# An antibody Fv against a carboxymuconolactone decarboxylase-like domain

This site asks a binder to recognize a largely polar surface, where acidic and basic side chains lie close together and a loop exposes its backbone. Any such group that gives up water needs a suitable partner in return. The target is a carboxymuconolactone decarboxylase-like domain-containing protein from Pseudomonadota.

Target sequence: MTRLSLPDYDQLSTDQKRVYDDIAAGPRGSVRGPLAIWLNRPELADAAQNLGRYCRYDCSLPKKLRELAILTTARLWDAEFEWAAHVDHARDAGLSEDIIHALRNDQEVPLTTDAETVVYSVTQTLNTTRALPDDLYKQALDILGRDQLVDLIGLLGYYALISMTIKAFDIDPNELKTPKE

Starting Fv: VH: DVQLQESGPSLVKPSQTLSLTCSVTGDSILRNSWSWIRKFPGNRLEYMGFVRISGKAFYNPSLKSRISITRDTSKNQYYLDLNSVTTEDTATYYCANRNLKYWGQGTLVTVSA VL: DIVLTQSPATLSVTPGNSVSLSCRASQSIGRALHWYQQKSHESPRLLIKYATESLSGIPSRFSGSGSGTDFTLSINSVETEDFGMYFCQQAFDRNLTFGGGTKLEIK

Predicted starting complex, target first:
């Protein structure tokens, strides 16, 4: 059960309603999970949801690679809400079922392209060692280019914030009504 | 470059707890998931379980309430505890990473009165 | 549990001849099948991952094929250092399982 709840819409402050409505009118279409937690602080919610909108919908990283990074982060953090929220997006973006299955089951991931390999490796390395070795940095820059590499790091930072929020507040994946794994 | 080494007793009495240590060098145990596998007389291999990067463990259902896999990040070690052993637990025990690419040398544990 | 059935249990071969080892899964596992060699007094050695992908340093005479439920490890022109046990292992389910093994021995 989620440790903190958002009041009913009618009981929200003017600023909370404004940010709630902005999120609901945007491409997400609803306020759930981490977004609902952040709305307890509407300035935080506004800043974070705008960063998230850029990372999910507008950044230079191709959608398949975004979802690979997101699902990898979800497994590293044991963030079941994040996994449940994104697994179907990853399928729709063309991430192979073999990769999704391996991520879910803690198997070696059968990556098929250099771009997938560097995205996975950067995500794994930064989340586990908090550093990026020179060889991996050069490889990532060569394969992704400057714009996509910077956007990848931004997306990883955003989904670390998502993951910390999920873990700190015990956000329940059943809030999404996702089938059991 | 990653190396694993099993250590612990070679002989355990029935009904006792078998406790083994895996020492890892060349990588931090926080960066990977780590497994225990055993090989019975007659060459049958059995996956026992693993500990995830998060610290959560998965156990083979056949071992469920008898097994515990834990780790000590300050020593770069992870551990196997198998409770209530019988002679049928006599095997060579291996530590390995999750994808079973890097293996320890194996340690024979005999369960005998 | 996903059961892997290896055949034959023992395969006697004269060096220089080629052999095929079979592994059959009780359900479809896609390409999530790995092959190991284990010689006496050694730890298992990963040869082939994901049915067909050879590890670095594995001799080219080793190759893997198959998907779904039927998998084959082929050894072209067997050499004397190839004798030992061969295991398949599925990596589809969280609970990994192994085949019963094929012993490759000199004829």
């Amino acid at each position: 059960m989620t440790r903190l709840s958002l009041p009913d819409y009618d009981q929200l402050s003017t600023d909370q309603k404004r940010v709630y409505d902005d999120i609901a009118a945007g491409p997400r279409g609803s306020v759930r999970g981490p977004l609902a937690i952040w709305l307890n602080r509407p300035e935080l919610a506004d800043a974070a949801q705008n960063l998230g909108r850029y990372c999910r919908y507008d950044c230079s990283l191709p959608k398949k690679l975004r979802e690979l990074a997101i699902l990898t982060t979800a497994r590293l953090w044991d963030a079941e809400f994040e996994w449940a929220a994104h697994v179907d997006h990853a399928r729709d973006a063309g991430l192979s079922e073999d990769i999704i299955h391996a991520l879910r089951n803690d198997q070696e991931v059968p990556l098929t392209t250099d771009a997938e390999t560097v995205v996975y490796s950067v995500t794994q390395t930064l989340n586990t060692t908090r550093a990026l070795p020179d060889d991996l940095y050069k490889q990532a820059l060569d394969i992704l280019g400057r714009d996509q590499l910077v956007d990848l790091i931004g997306l990883l930072g955003y989904y670390a914030l998502i993951s910390m929020t999920i873990k700190a507040f015990d956000i329940d994946p059943n809030e999404l009504k996702t089938p059991k794994e | 470059d990653v190396q694993l080494q099993e250590s612990g007793p070679s002989l355990v009495k029935p009904s006792q707890t078998l406790s083994l240590t895996c020492s890892v060098t060349g990588d931090s145990i926080l960066r990977n998931s780590w497994s225990w596998i055993r090989k019975f007389p007659g060459n049958r291999l059995e996956y026992m379980g693993f500990v995830r990067i998060s610290g959560k463990a998965f156990y083979n259902p056949s071992l469920k309430s008898r097994i515990s896999i834990t780790r000590d990040t300050s020593k770069n070690q992870y551990y196997l505890d198998l409770n209530s052993v019988t002679t049928e637990d006599t095997a060579t025990y291996y530590c390995a990473n999750r994808n079973l690419k890097y293996w320890g040398q194996g340690t024979l544990v005999t369960v005998s009165a | 549990d996903i059961v892997l059935t290896q055949s034959p249990a023992t395969l006697s071969v004269t060096p220089g001849n080629s052999v095929s080892l079979s592994c059959r899964a009780s359900q479809s596992i896609g390409r999530a099948l790995h092959w190991y060699q284990q010689k006496s007094h050694e730890s298992p050695r990963l040869l082939i991952k994901y049915a067909t992908e050879s590890l670095s340093g594995i001799p080219s005479r080793f190759s893997g094929s198959g998907s779904g439920t039927d998998f084959t490890l082929s050894i072209n022109s067997v050499e004397t250092e190839d004798f030992g046990m061969y295991f398949c292992q599925q990596a589809f389910d969280r609970n990994l399982t192994f085949g019963g093994g094929t012993k490759l021995e000199i004829k």

All structures and binding effects described here are computed predictions, not measurements. Binder residues are marked HC (heavy chain) or LC (light chain), and unmarked residues are the target's. Numbering runs sequentially along each chain.

## The CDRs around the target loop

Step 1 combines HC F50T/R98H with LC A91L. HC F50 in CDR-H2 and HC R98 in CDR-H3 both rest against D106, and the arginine hydrogen-bonds to the backbone of N105 and D106. The backbone of LC A91, in CDR-L3, bonds to Q107. The calculations indicate that this set strongly disfavors complex formation relative to the start. No reliable binding mode emerges. The smaller HC side chains may leave D106 poorly supported, but no single substitution can be blamed.

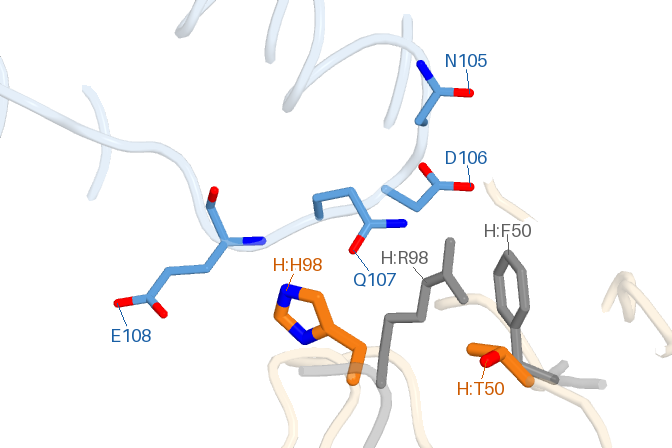
HC R98H and HC F50T near N105, D106, Q107 and E108, with old side chains gray, new ones orange and target residues blue. Here and below, any dashes link polar atoms that lie close in one sampled model; the text goes by what most predictions agree on, which may be fewer bonds.

Step 2 pairs HC F50D with LC F92Y/D93L. Besides the ring against D106, this alters CDR-L3, where LC F92 lies on H101 and bonds to it through its backbone, and the backbone of LC D93 bonds to Q107. The variant is predicted to be a far weaker binder than the start. It cannot be placed with confidence, and a carboxylate introduced beside D106 is a plausible cause.

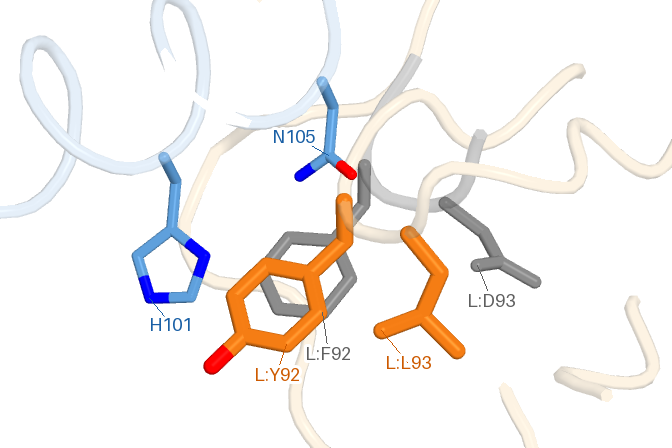
LC F92Y/D93L with H101 and N105.

Step 3 tries HC R31S/S33P in CDR-H1 and LC A32L in CDR-L1. HC R31 leans on T129, while the other two make no steady contact. In the model, the set underperforms the start. The leucine reaches H101, but the serine only grazes T128 and T129, and the proline only grazes D106. HC R52 also loses its packing against D106, and LC D93 its bond to Q107. These losses may outweigh the gain.

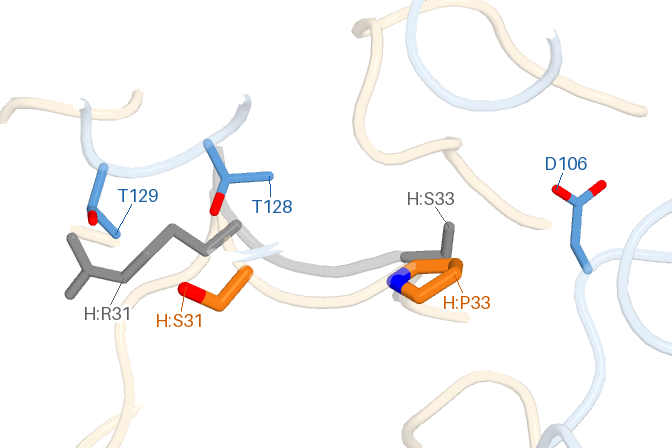
HC R31S/S33P with D106, T128 and T129.

Step 4 is LC R31K/Y50S/A91D. LC R31 forms a salt bridge with D98, and LC A91 bonds to Q107. LC Y50, in CDR-L2, covers E108 and P110 and hydrogen-bonds to the E108 backbone. The set is expected to leave the Fv binding much less tightly than the start. There is no dependable complex to inspect, though removing a ring and adding an acid near an acidic loop could both be costly.

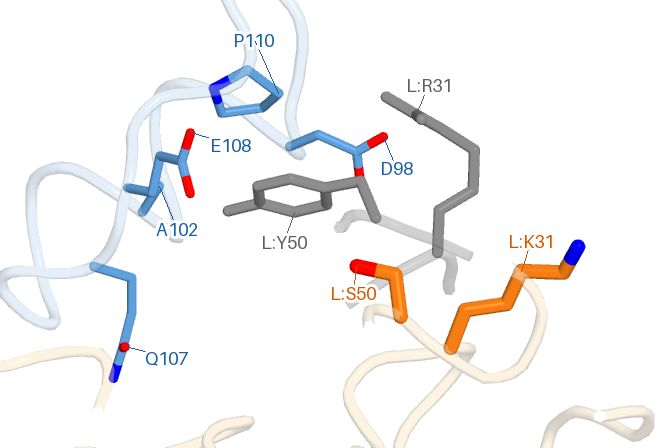
LC R31K/Y50S with D98, A102, Q107, E108 and P110.

## CDR-L3 and CDR-H2 near D106

Step 5 makes the single substitution LC R94Q. The arginine bonds to the backbone of R104, but sits close to the positive charges of R75 and R104. The change is a predicted improvement for binding and is carried forward. Glutamine nestles against N105, makes a backbone hydrogen bond to it, and also bonds to D106. Elsewhere, HC K56 meets D78, while HC R52, LC K49 and LC Y50 lose some packing. The benefit likely comes from engaging N105 and D106, perhaps helped by reduced repulsion.

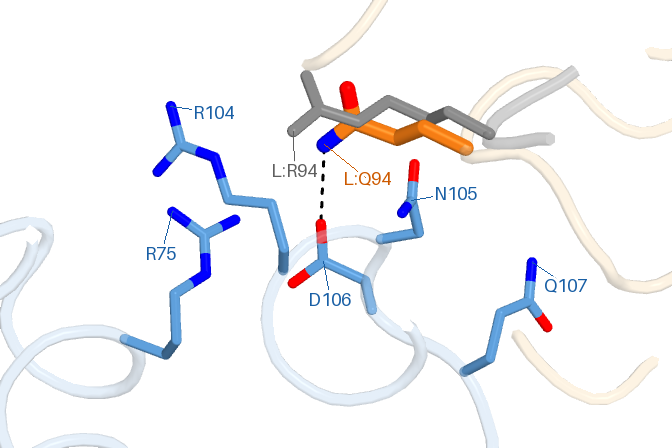
LC R94Q with R75, R104, N105, D106 and Q107.

Step 6 tests HC F50I alone, replacing the ring that rests on D106. The calculations show it strongly disfavoring the complex compared with the best design so far. No convincing docked arrangement remains. Since isoleucine is also hydrophobic, the flat shape or reach of phenylalanine seems to matter, either for the contact or for supporting nearby loops.

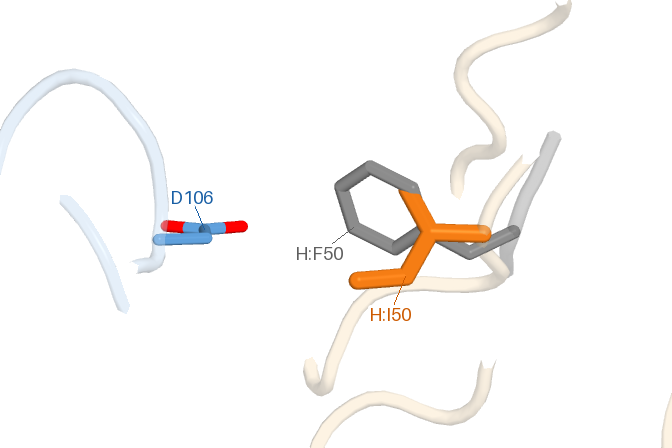
HC F50I beside D106.

Step 7 joins HC R52F/K56R to LC Y50F. HC R52 forms salt bridges with D78 and D106 and bonds to the R75 backbone, despite the like charge there. HC K56 touches D78, and LC Y50 bonds to the E108 backbone. This Fv is modelled as far weaker than the best design so far. Its position on the target is unresolved. Losing the arginine between the acids is a natural suspect, but the tyrosine hydroxyl goes too.

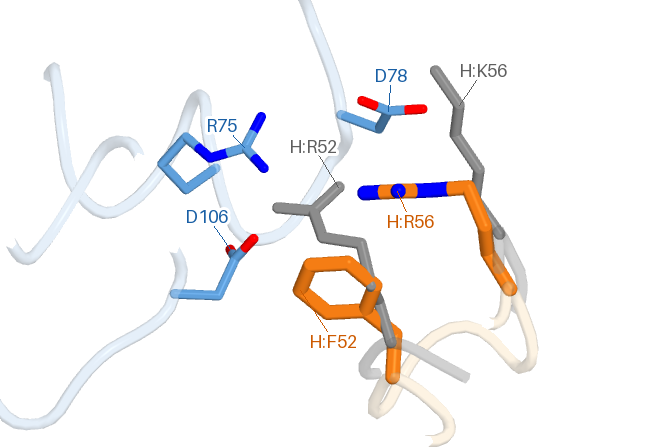
HC R52F/K56R with R75, D78 and D106.

## Helix contacts and the adjoining loop

Step 8 introduces HC L30I/I53P and LC F92Y. HC L30 brushes T128, HC I53 sits against it, and LC F92 lies on H101. The set roughly matches the best design so far in the predictions and is not kept. HC I30 now meets T129, HC P53 meets L76, and the tyrosine preserves the H101 contacts. HC R31 gains a backbone bond to Q124 and HC R52 regains packing against D106, but bonds to the R75 and E108 backbones disappear. The gains and losses appear to cancel.

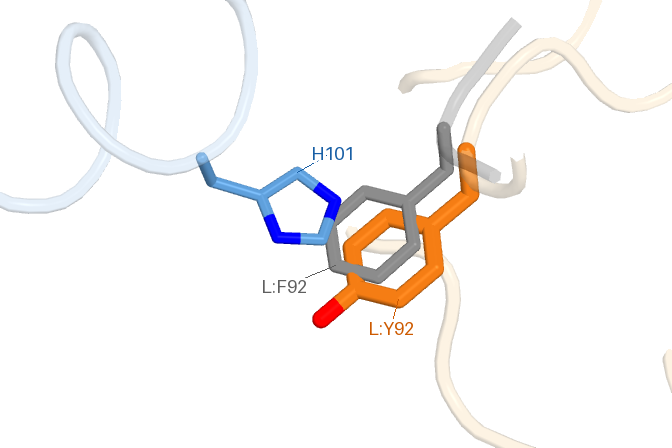
LC F92Y beside H101.

Step 9, LC L55M/Q94R/N95L, restores arginine in place of the glutamine that engages N105 and D106. The other two positions have no lasting contact. The Fv is expected to bind about as tightly as the best design so far, which stays unchanged. LC M55 and LC L95 remain off the target. The arginine again lies near R75 and R104, but now keeps the backbone bond to N105 and forms a salt bridge with D106. Engaging those residues may therefore matter more than removing the charge.

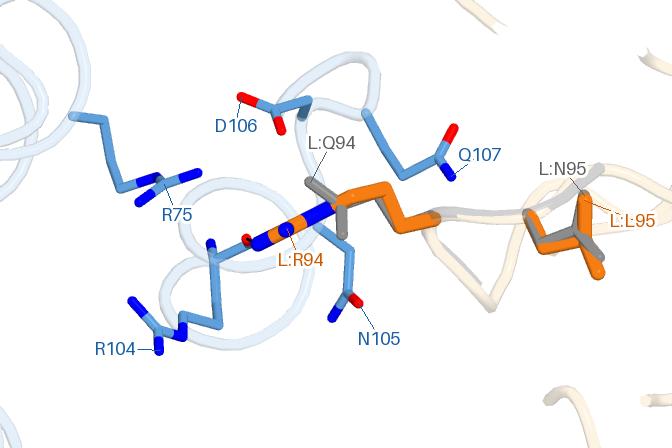
LC Q94R/N95L with R75, R104, N105, D106 and Q107.

Step 10 combines HC F50I/R98M with LC Y50F, altering the ring on D106 and the side chains that bond to the backbone of N105, D106 and E108. The set is a large predicted setback against the best design so far. No trustworthy complex results. HC F50I did comparable damage alone, so little can be inferred about its companions.

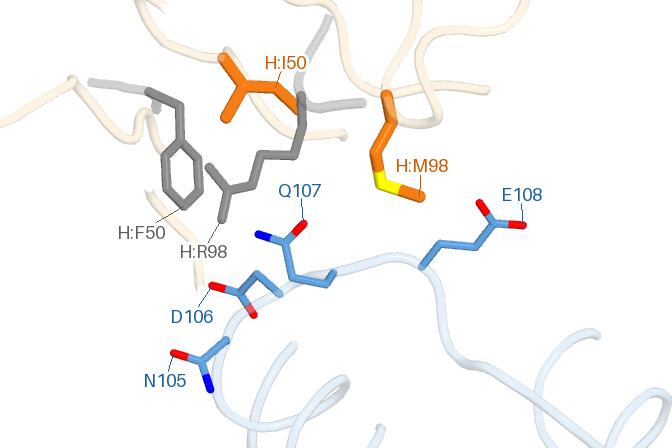
HC F50I/R98M with N105, D106, Q107 and E108.

## CDR-L1 and the D98 helix

Step 11 brings together HC R31A and LC A32F/F92Y. HC R31 contacts T129, LC F92 contacts H101, and LC A32 has no steady partner. The calculations indicate that the set favors complex formation over the best design so far, and all three substitutions are kept. LC F32 spreads across D98, H101 and A102, LC Y92 holds H101, and HC A31 only skims T128 and T129. LC R31, LC K49 and LC Y50 recover contacts with D98, E108 and P110 respectively, while LC Q94 loses its backbone bond to N105. The new ring plausibly fills space along the helix more fully than leucine did in step 3, though neither was tested alone.

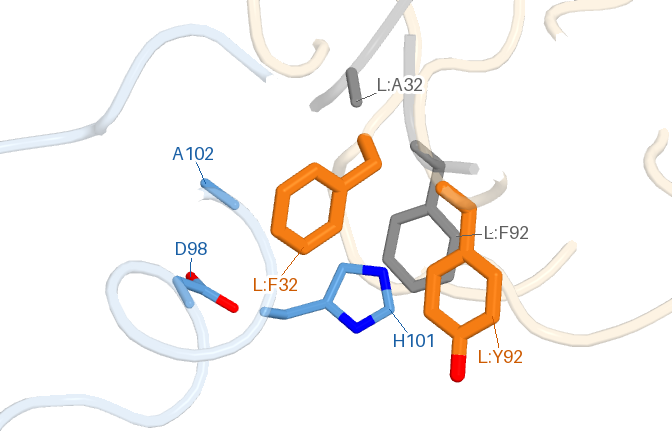
LC A32F/F92Y with D98, H101 and A102.

Step 12 tries HC L30I with LC G30R/L96N. HC L30 lightly touches T128, LC L96 just reaches Q107, and LC G30 makes no regular contact. This binder is predicted to be stronger than the best design so far and replaces it. LC R30 forms a salt bridge with D98, LC N96 hydrogen-bonds to Q107, and LC Y92 gains a backbone bond to N105. HC I30 stays marginal. The new polar pairings are the likely source of the gain, but their shares cannot be separated.

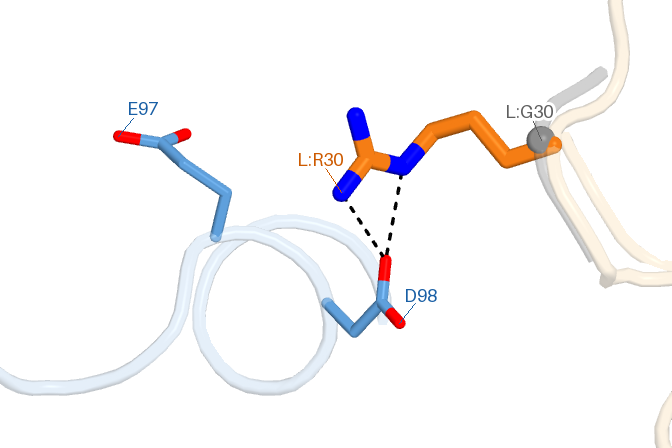
LC G30R with E97 and D98.

## The heavy chain near T128 and T129

Step 13 is HC I53M/R98S with LC R31N. HC I53 lies against L76 and T128, HC R98 grips the backbone of N105 and D106, and LC R31 pairs with D98. In the model, the set underperforms the best design so far. Methionine keeps L76 and trades T128 for Q124, serine loses steady contact, and asparagine scarcely reaches D98. The bond from LC Y92 to N105 also goes. Shortening the arginines probably costs more than the methionine does.

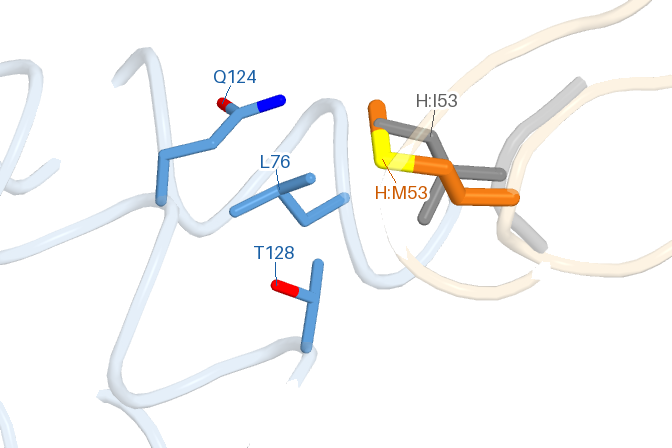
HC I53M with L76, Q124 and T128.

Step 14 makes HC S28L, at a CDR-H1 position with no consistent contact. The Fv is expected to bind about as tightly as the best design so far, and the substitution is not kept. Leucine does reach T129, but this apparently peripheral contact adds no clear benefit.

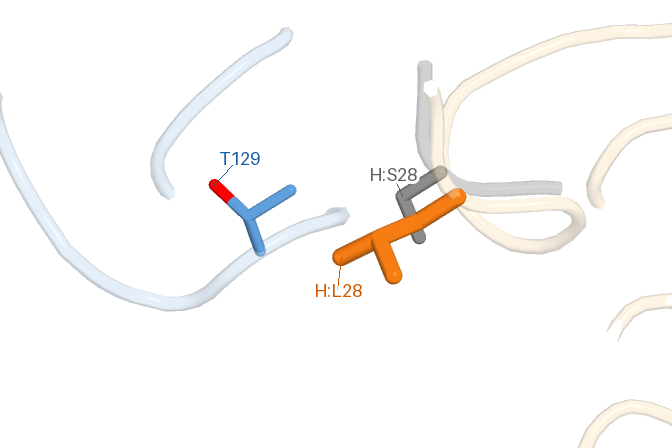
HC S28L beside T129.

## The whole interface

The best design overall comes from step 12. It carries HC L30I/R31A and LC G30R/A32F/F92Y/R94Q/L96N, has a confidently modelled interface, and is predicted to bind far better than the start.

Final Fv: VH: DVQLQESGPSLVKPSQTLSLTCSVTGDSIIANSWSWIRKFPGNRLEYMGFVRISGKAFYNPSLKSRISITRDTSKNQYYLDLNSVTTEDTATYYCANRNLKYWGQGTLVTVSA VL: DIVLTQSPATLSVTPGNSVSLSCRASQSIRRFLHWYQQKSHESPRLLIKYATESLSGIPSRFSGSGSGTDFTLSINSVETEDFGMYFCQQAYDQNNTFGGGTKLEIK

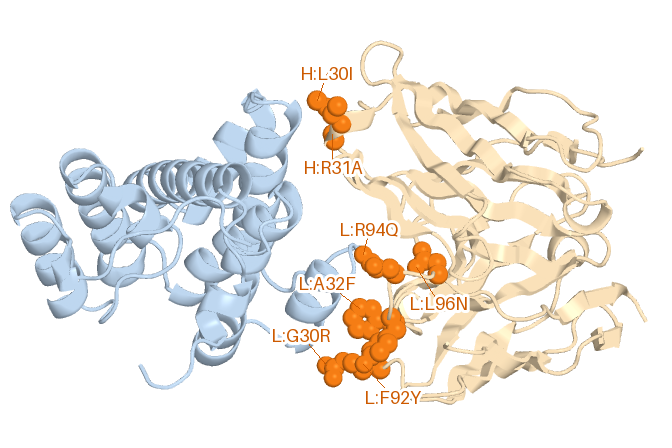
The final complex, with the target pale blue, the binder pale orange and side chains that differ from the start as orange spheres.

The predictions favor a binder that holds the N105 to P110 stretch with both chains. On the heavy chain, that means phenylalanine at HC 50 against D106 and, on evidence from combined substitutions, arginines at HC 52 for D78 and D106 and at HC 98 for the backbone. On the light chain, the favored designs keep tyrosine at LC 50 over E108 and P110, engage N105 and D106 through a polar residue such as glutamine at LC 94, and offer Q107 an asparagine at LC 96.

Along the adjoining helix, the predictions favor aromatic rings at LC 32 and LC 92 around H101, with arginines at LC 30 and LC 31 facing D98. Extra packing near T129 brings little. They argue against replacing HC F50, even with a hydrophobic isoleucine, and more tentatively against trimming the contacting arginines or placing new acids beside the acidic loop.